The target was a dinitrogenase iron-molybdenum cofactor biosynthesis domain-containing protein from Bacteroidota.

Target sequence: MTKVAIPIEKDCLSTHFGLCSHYVVFTIEKSKVVEKVKVKPDFTAIEEFPQWLIGMGVTDVVTYKINPVLIPEFIKSKINVFVGTNQIAPDLLVADYINGKLKSNEEILNS

Starting nanobody, numbered sequentially along the chain: DVQLVESGGGLVQPGGSLRLSCAASESISRFLIMAWYRQGPGEQRELVAVIVGEDTTDYADSVKGRFTISRDNAKNMVYLLMSNLRPEDTAVYYCNRQFNSPWGQGTQVTVSS

Computed backbone of the complex, before any changes:
């Protein structure tokens, strides 16, 4: 089972993980979206995100920018991270994910 | 498609040191997330070390203080410096970008007296 979390601002991918209005979590089974839920954390501390995502069974994060200190924690928890992806509607990002077309631009973490 | 080739493994005595190398077929400056994993006999593959950018690193608890991950973007290399090796460090070591990327052949490290 695959669960993809995407930070959202104004109906598109947020510029920053952790600084967004909410998250959408897509559940994917057999290359099909079977569930889409809107969630919002009740915390503000950056270090609480890994446990929050693990608790929801998240397997993948798709974001633009992210504080790089979070990435090792996600990888240790077997949460894949895509960064620097196009800032478009989350349904389009998930379609690219399902079709194997989603690509990271990790150079964004240098800026 | 980047190809990653691991090398530098071998037989070493407990307390010894090795440096593993990961050679990339293309520039790794575009791949800010690089990691080392290992798989011991009868075990699942586990994360050993991760580096994000030049200096954001983390390690499995079992290797903290003994292993150091580093990268040299000019040489398209990622390294794992292993110090104070123990028998439980015996494993095939793999370099990869993230867990969902294709695995190479790995390099065998055997720690035995």
């Amino acid at each position: 089972m695959t669960k993809v979390a995407i930070p959202i601002e104004k109906d598109c991918l947020s510029t920053h993980f952790g600084l967004c209005s909410h998250y959408v979590v897509f559940t994917i089974e057999k290359s099909k979206v079977v569930e889409k839920v809107k969630v919002k954390p009740d915390f503000t501390a950056i270090e609480e995100f890994p446990q929050w995502l693990i608790g929801m069974g998240v397997t993948d994060v798709v974001t633009y920018k992210i504080n790089p200190v979070l990435i090792p924690e996600f990888i240790k928890s077997k949460i894949n991270v895509f960064v620097g992806t196009n800032q478009i509607a989350p349904d389009l990002l998930v379609a690219d994910y399902i079709n194997g077309k989603l690509k990271s631009n990790e150079e964004i973490l240098n800026s | 498609d980047v190809q990653l080739v691991e090398s530098g493994g071998g037989l070493v005595q407990p307390g010894g040191s090795l440096r593993l190398s990961c050679a990339a077929s293309e520039s790794i400056s575009r791949f800010l997330i690089m990691a080392w994993y290992r798989q011991g006999p009868g075990e699942q593959r586990e994360l050993v070390a991760v580096i994000v950018g030049e200096d954001t690193t983390d390690y499995a608890d079992s290797v903290k203080g003994r292993f150091t991950i580093s990268r040299d973007n000019a040489k398209n290399m990622v390294y794992l410096l292993m110090s104070n090796l123990r028998p439980e460090d015996t494993a095939v070591y793999y370099c990869n970008r993230q867990f969902n990327s294709p695995w190479g052949q790995g390099t065998q490290v055997t720690v035995s007296s």

All structures here were predicted, and the binding outcomes were computed from their interfaces rather than measured.

The first step combined Arg30Tyr in CDR1 with Arg97Tyr in CDR3. Both arginines had grazed the target's Glu106, and Arg30 also reached Glu107. For this pair, predicted binding was much lower, and the nanobody could no longer be placed reliably. Removing positive charges beside an acidic patch may have been costly, but there were no trustworthy contacts to check that against.

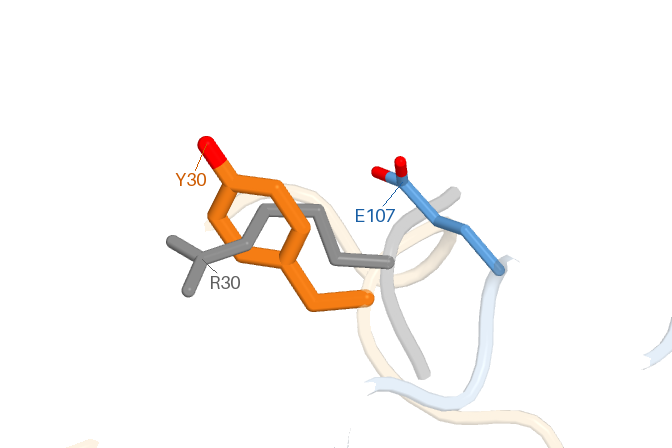
Arg30Tyr is laid onto the earlier pose near target Glu107, with the old side chain gray, the new one orange and the target blue. Throughout, dashed lines are the polar contacts of just the one model drawn; the text counts only contacts that most of the models share.

The next step took Arg30Tyr alone, again from the starting sequence, replacing the arginine that skimmed target Glu106 and Glu107. This binder was expected to bind less avidly than the working design and was dropped. The tyrosine rested against Glu107, which did not explain the loss. Since the pair had fared worse, Arg97Tyr had probably done damage of its own.

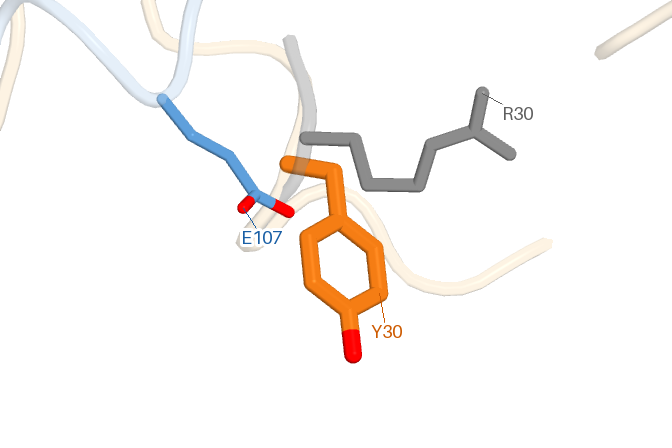
Arg30Tyr is shown beside target Glu107.

Leu32Gly removed a CDR1 side chain that lay against target Leu109 and Asn110, at a position whose backbone hydrogen-bonded to Glu106. For predicted binding, the mutation was beneficial, and it entered the working design. Gly32 kept the backbone bond, while in CDR2 Val52 gained contact with target Pro68 and Leu109, and Thr56 with Pro68. The leucine may have been propping the surfaces apart, so that removing it let the neighbouring loop settle.

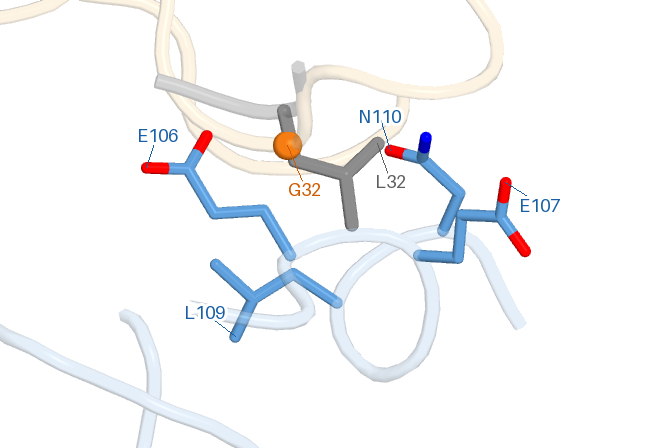
Leu32Gly is shown with target Glu106, Glu107, Leu109 and Asn110.

Ile33Val in CDR1 came with Tyr59Trp in CDR2. Ile33 had nestled against target Ile71, Glu106 and Leu109, with a backbone hydrogen bond to Glu106, and the backbone of Tyr59 bonded to target Lys76. With these mutations, modelled binding weakened sharply, and neither was kept. Trp59 retained its bond, but Val33 only brushed the surrounding target residues. The shorter side chain probably underfilled a hydrophobic patch, although a cost from the tryptophan could not be excluded.

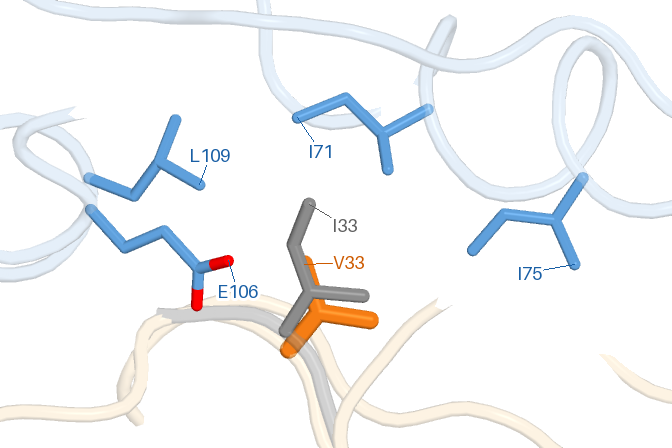
Ile33Val is shown among target Ile71, Ile75, Glu106 and Leu109.

Thr56Ile in CDR2 was paired with Phe99Arg in CDR3. The threonine had touched target Pro68 and Val69, and the phenylalanine had leaned on target Lys78. Predicted binding was higher, and both mutations joined the working design. Ile56 extended its reach to target Pro72, while Arg99 stayed against Lys78. The binder's Asp58 gained packing against target Lys76, and its Gln98 picked up Ile75 and a hydrogen bond to Glu106, though its Val52 left Pro68. Isoleucine plausibly suited this nonpolar stretch of helix better than threonine, but the two mutations were never separated.

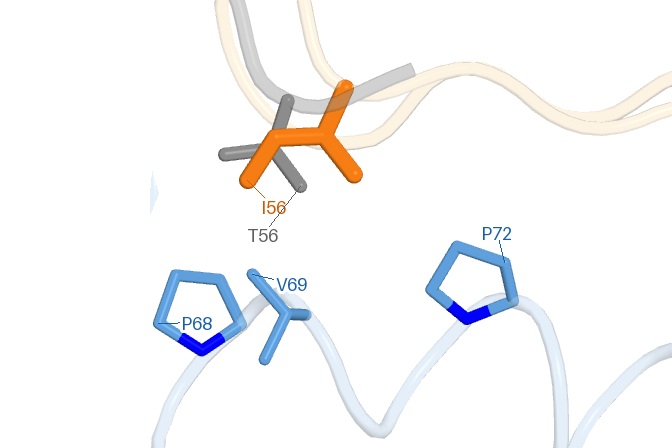
Thr56Ile is shown with target Pro68, Val69 and Pro72.

Ile33Pro and Asp58Tyr followed. Ile33 had its contacts with target Ile71, Glu106 and Leu109, while Asp58 in CDR2 lay on target Pro72 and formed a salt bridge with Lys76, close to the like-charged Glu73. The variant was expected to bind far less avidly than the working design and was discarded. No reliable pose emerged, leaving only chemistry as a guide. Proline has no backbone NH to donate and tyrosine cannot replace a carboxylate's charge, so either could have been responsible.

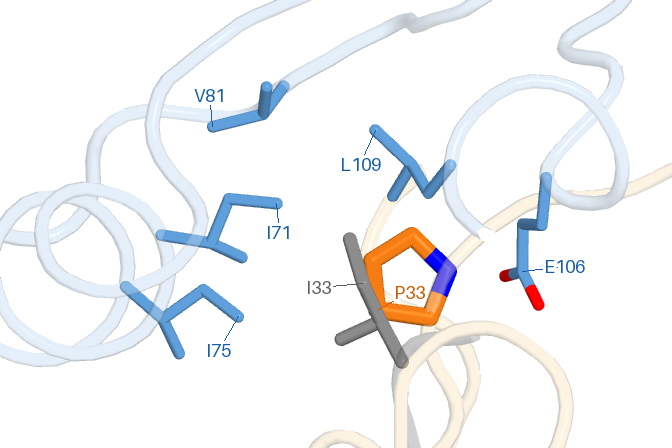
Ile33Pro is shown with target Ile71, Ile75, Val81, Glu106 and Leu109.

Arg30Ser changed a residue whose main chain by now hydrogen-bonded to that of target Glu107. For computed binding, the mutation was essentially inconsequential, and the working design kept arginine. Serine made the same bond, suggesting that in this background the position contributed mainly through its backbone.

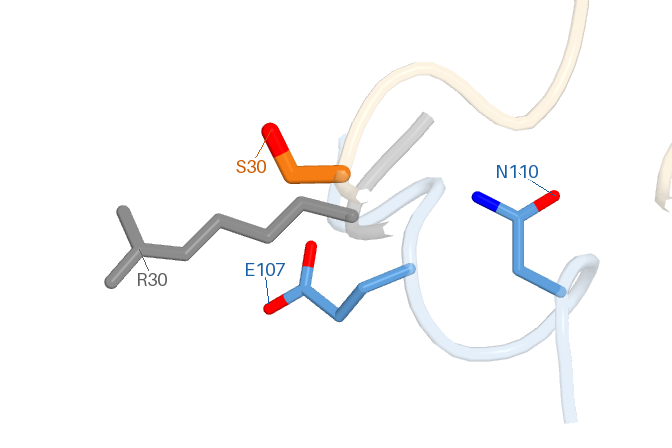
Arg30Ser is shown near target Glu107 and Asn110.

Arg30Asn was then combined with Gln98Tyr. Arg30 had its main-chain bond to target Glu107, and Gln98 in CDR3 sat against target Ile75 and Val81, hydrogen-bonding to Glu106 and the Val81 backbone. With this pair, predicted binding weakened greatly, and it was dropped. Asn30 lost the main-chain bond. Tyr98 kept Ile75 and the Val81 bond but lost Glu106. Nearby, binder Arg97 lost a salt bridge to Glu106, Arg99 moved from target Lys78 to Phe82, and Asn100 left target Asn80. The bulky ring probably displaced CDR3, though the loosened CDR1 may have contributed.

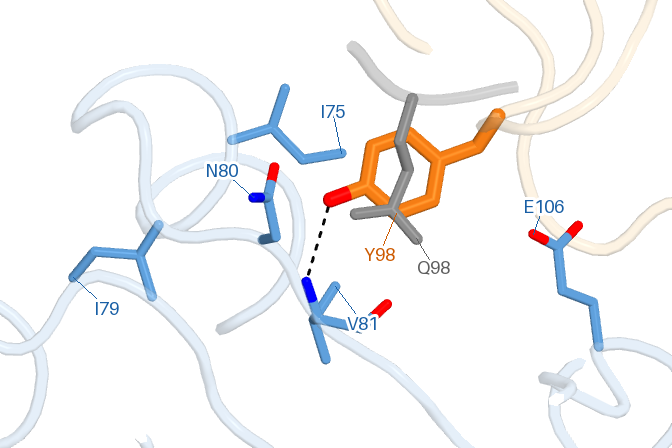
Gln98Tyr is shown with target Ile75, Ile79, Asn80, Val81 and Glu106.

Gln98His and Asn100Tyr both fell in CDR3, where the glutamine had linked target Ile75, Val81 and Glu106 and the asparagine had touched target Asn80. For this combination, modelled binding was lower, and the working design stood. His98 kept Ile75 and the Val81 backbone bond and reached Asn80, but made no bond to Glu106, and Tyr100 found no lasting contact. Again the binder's Arg97 lost its salt bridge and Arg99 left target Lys78. Glutamine's slender, flexible side chain may have tied these sites together in a way neither ring could.

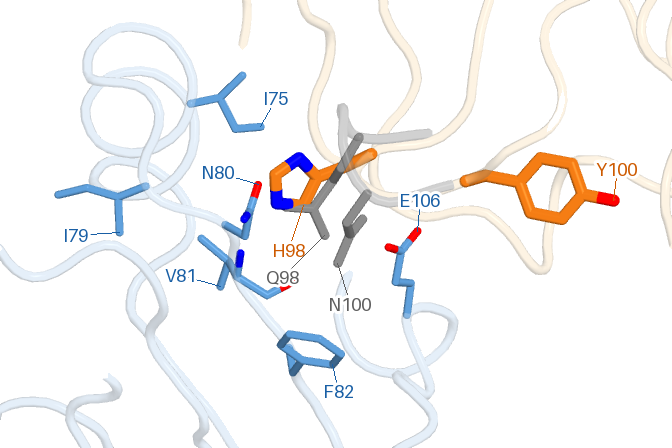
Gln98His and Asn100Tyr are shown with target Ile75, Ile79, Asn80, Val81, Phe82 and Glu106.

Ile33Leu altered the branching of the side chain facing target Ile71, Glu106 and Leu109, while Gly53Leu enlarged a CDR2 residue that had only skirted target Leu109 and Asn110. This binder was expected to bind less avidly than the working design and was set aside. Leu33 touched Ile71 and Ile75 and kept its backbone bond, but no longer lay against Glu106 or Leu109. Leu53 reached target Pro68 and Leu109, yet binder Ser29 and Tyr59 lost backbone bonds and Asp58 left target Pro72. The new packing apparently came at the expense of the wider fit.

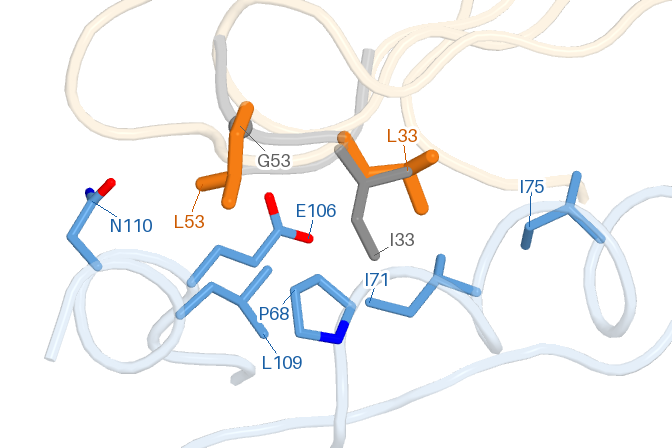
Ile33Leu and Gly53Leu are shown with target Pro68, Ile71, Ile75, Glu106, Leu109 and Asn110.

Phe31Ile and Met34Leu were made together in CDR1. Phe31 had made only glancing contact with target Glu106 and Asn110, and Met34 had no persistent contact. The pair proved beneficial for predicted binding and was carried forward. The backbone of Ile31 now hydrogen-bonded to Asn110, while Leu34 stayed off the target. The gain probably reflected a better loop conformation, which either mutation might have brought about.

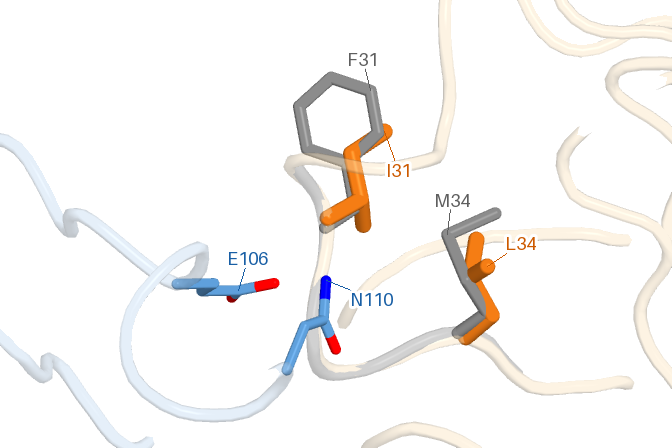
Phe31Ile and Met34Leu are shown with target Glu106 and Asn110.

Ile33Arg was tried with Gln98Leu. The isoleucine now touched target Ile71, Ile75, Glu106 and Leu109, and the glutamine still bonded to target Val81 and Glu106. With these mutations, computed binding weakened severely, and both were rejected. The nanobody shifted on the target. Arg33 formed a salt bridge with Glu106, bonded to the Val81 backbone and touched Leu109, but Leu98 disengaged and binder residues 30 to 32 lost their backbone bonds. Arginine seemed to have taken over the glutamine's partners at the cost of seating CDR1.

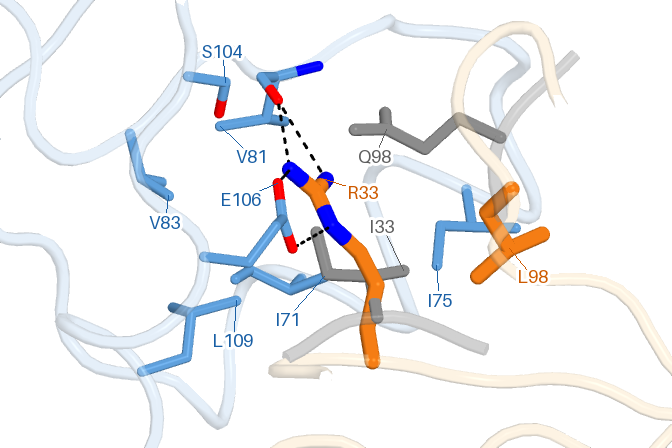
Ile33Arg and Gln98Leu are shown with target Ile71, Ile75, Val81, Val83, Ser104, Glu106 and Leu109.

Ile28Leu changed a CDR1 residue at the fringe of target Asn110, and Ile56Lys replaced the side chain covering target Pro68, Val69 and Pro72. For this variant, predicted binding was much lower, so both isoleucines stayed. Leu28 remained peripheral, Lys56 merely grazed Pro68, and binder Arg30 lost its hold on target Glu107. A charged side chain was probably a poor match for that nonpolar patch, although Leu28 may also have disturbed CDR1.

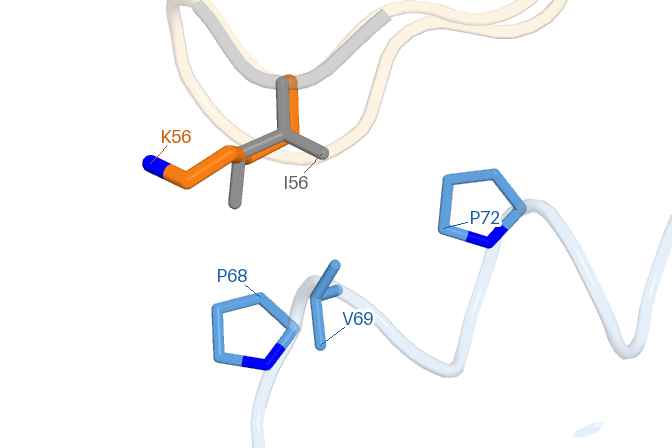
Ile56Lys is shown beside target Pro68, Val69 and Pro72.

Ile31Pro and Ile56Ala replaced, respectively, a residue whose backbone bonded to target Asn110 and the one spanning target Pro68, Val69 and Pro72. The binder was expected to bind far less avidly than the working design and was not kept. Pro31 lost its bond, as did its neighbours Ser29 and Arg30. Ala56 no longer reached Pro72, though binder Val52 regained Pro68. Proline likely distorted the loop, while alanine buried less of the helix.

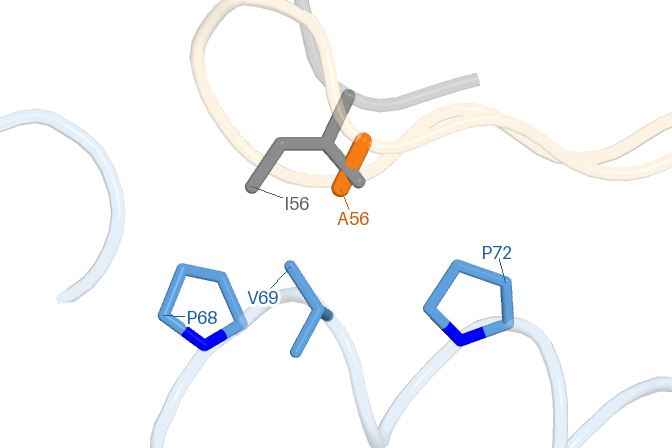
Ile56Ala is shown with target Pro68, Val69 and Pro72.

Gly32Tyr came with Asn100Gln. The glycine had offered only its backbone bond to target Glu106, and the asparagine had rested on target Asn80. For modelled binding, the pair was harmful, and it was dropped. Tyr32 kept that bond, touched target Glu106, Glu107, Leu109 and Asn110, and hydrogen-bonded to Asn110. However, binder residues 29 to 31 lost their backbone bonds, and Gln100 had no stable partner. As with the original leucine, bulk at position 32 may have bought local contacts while spoiling the fit around it.

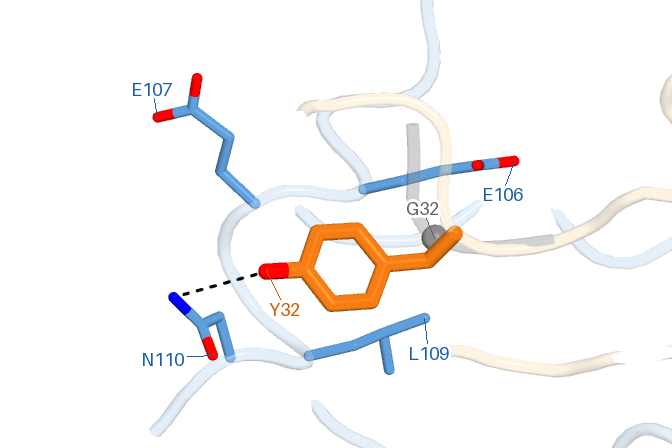
Gly32Tyr is shown with target Glu106, Glu107, Leu109 and Asn110.

Asp58Ala and Arg97Asn replaced residues that formed salt bridges with target Lys76 and Glu106, respectively. With both mutations, predicted binding weakened markedly, and the working design was unchanged. Ala58 still touched target Pro72, but Asn97 made no consistent contact. Binder Gln98 lost its bond to Glu106, Asn100 left target Asn80, and Arg99 swung from target Lys78 to Val81, Phe82 and Ser104. The lost charge pairs were the likely cause, apparently outweighing any relief of repulsion from target Glu73.

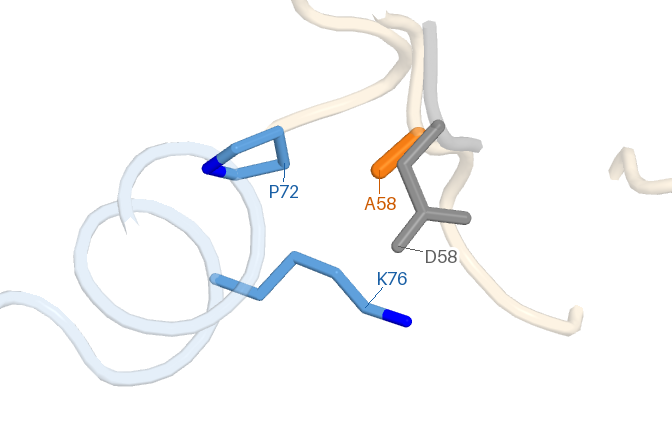
Asp58Ala is shown with target Pro72 and Lys76.

Ser29Tyr was combined with Arg30Tyr in CDR1. The backbone of Ser29 had bonded to target Asn110, and Arg30 had lain against target Glu107, bonding main chain to main chain. For this pair, predicted binding was about steady, and the working design was retained. The tyrosines preserved all of those contacts. Arg30Tyr had been unfavorable in the starting nanobody, so the remodelled loop, or the accompanying Tyr29, may have made it tolerable.

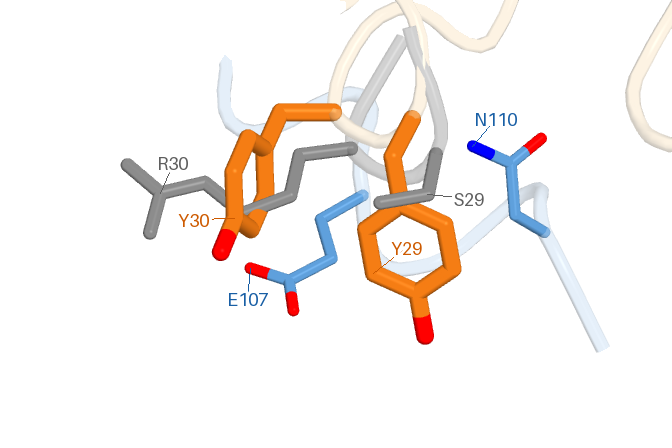
Ser29Tyr and Arg30Tyr are shown with target Glu107 and Asn110.

The best design overall carried Phe31Ile, Leu32Gly, Met34Leu, Thr56Ile and Phe99Arg. It was predicted to bind far better than the starting nanobody, with a confidently modelled interface.

Final sequence: DVQLVESGGGLVQPGGSLRLSCAASESISRIGILAWYRQGPGEQRELVAVIVGEDITDYADSVKGRFTISRDNAKNMVYLLMSNLRPEDTAVYYCNRQRNSPWGQGTQVTVSS

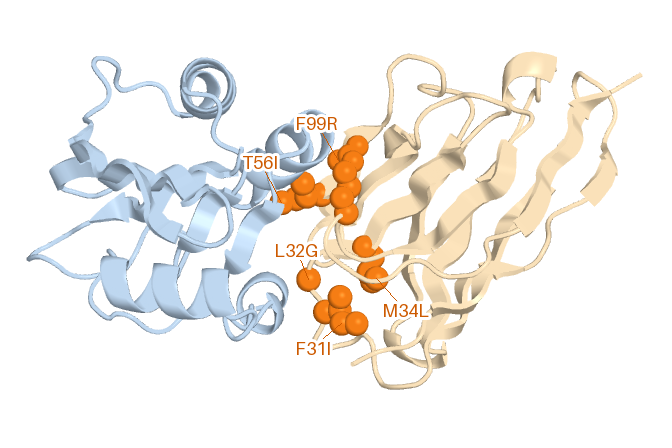
The final complex is shown with the target pale blue, the binder pale orange and the side chains that differ from the start as orange spheres.

Taken together, the predictions favored a CDR1 whose backbone could hydrogen-bond along target Glu106, Glu107 and Asn110. Glycine at binder position 32 was the only improvement tested in isolation, while Ile31 and Leu34 helped as a pair. Positions 29 and 30 accepted some substitutions in the improved designs, provided their backbone bonds survived. The target's nonpolar surface favored isoleucine at binder position 33, against Ile71, Ile75 and Leu109, and at position 56, against Pro68, Val69 and Pro72. The binder's Leu47, Val50 and Val52 completed that face but were never varied.

Around this core, the preferred binder offered Asp58 to target Lys76, Arg97 to target Glu106, and Gln98 to link Glu106 with the target's Val81 backbone. Its Arg99 and Asn100 rested on target Lys78 and Asn80. The predictions argued against bulk at position 32, proline at 31 or 33, smaller or charged residues at 33 and 56, rings or leucine at 98, and loss of the salt bridges, although most of those lessons came from paired mutations. Extra side-chain contacts repeatedly failed to improve modelled binding when CDR1 gave up backbone hydrogen bonds in the same step.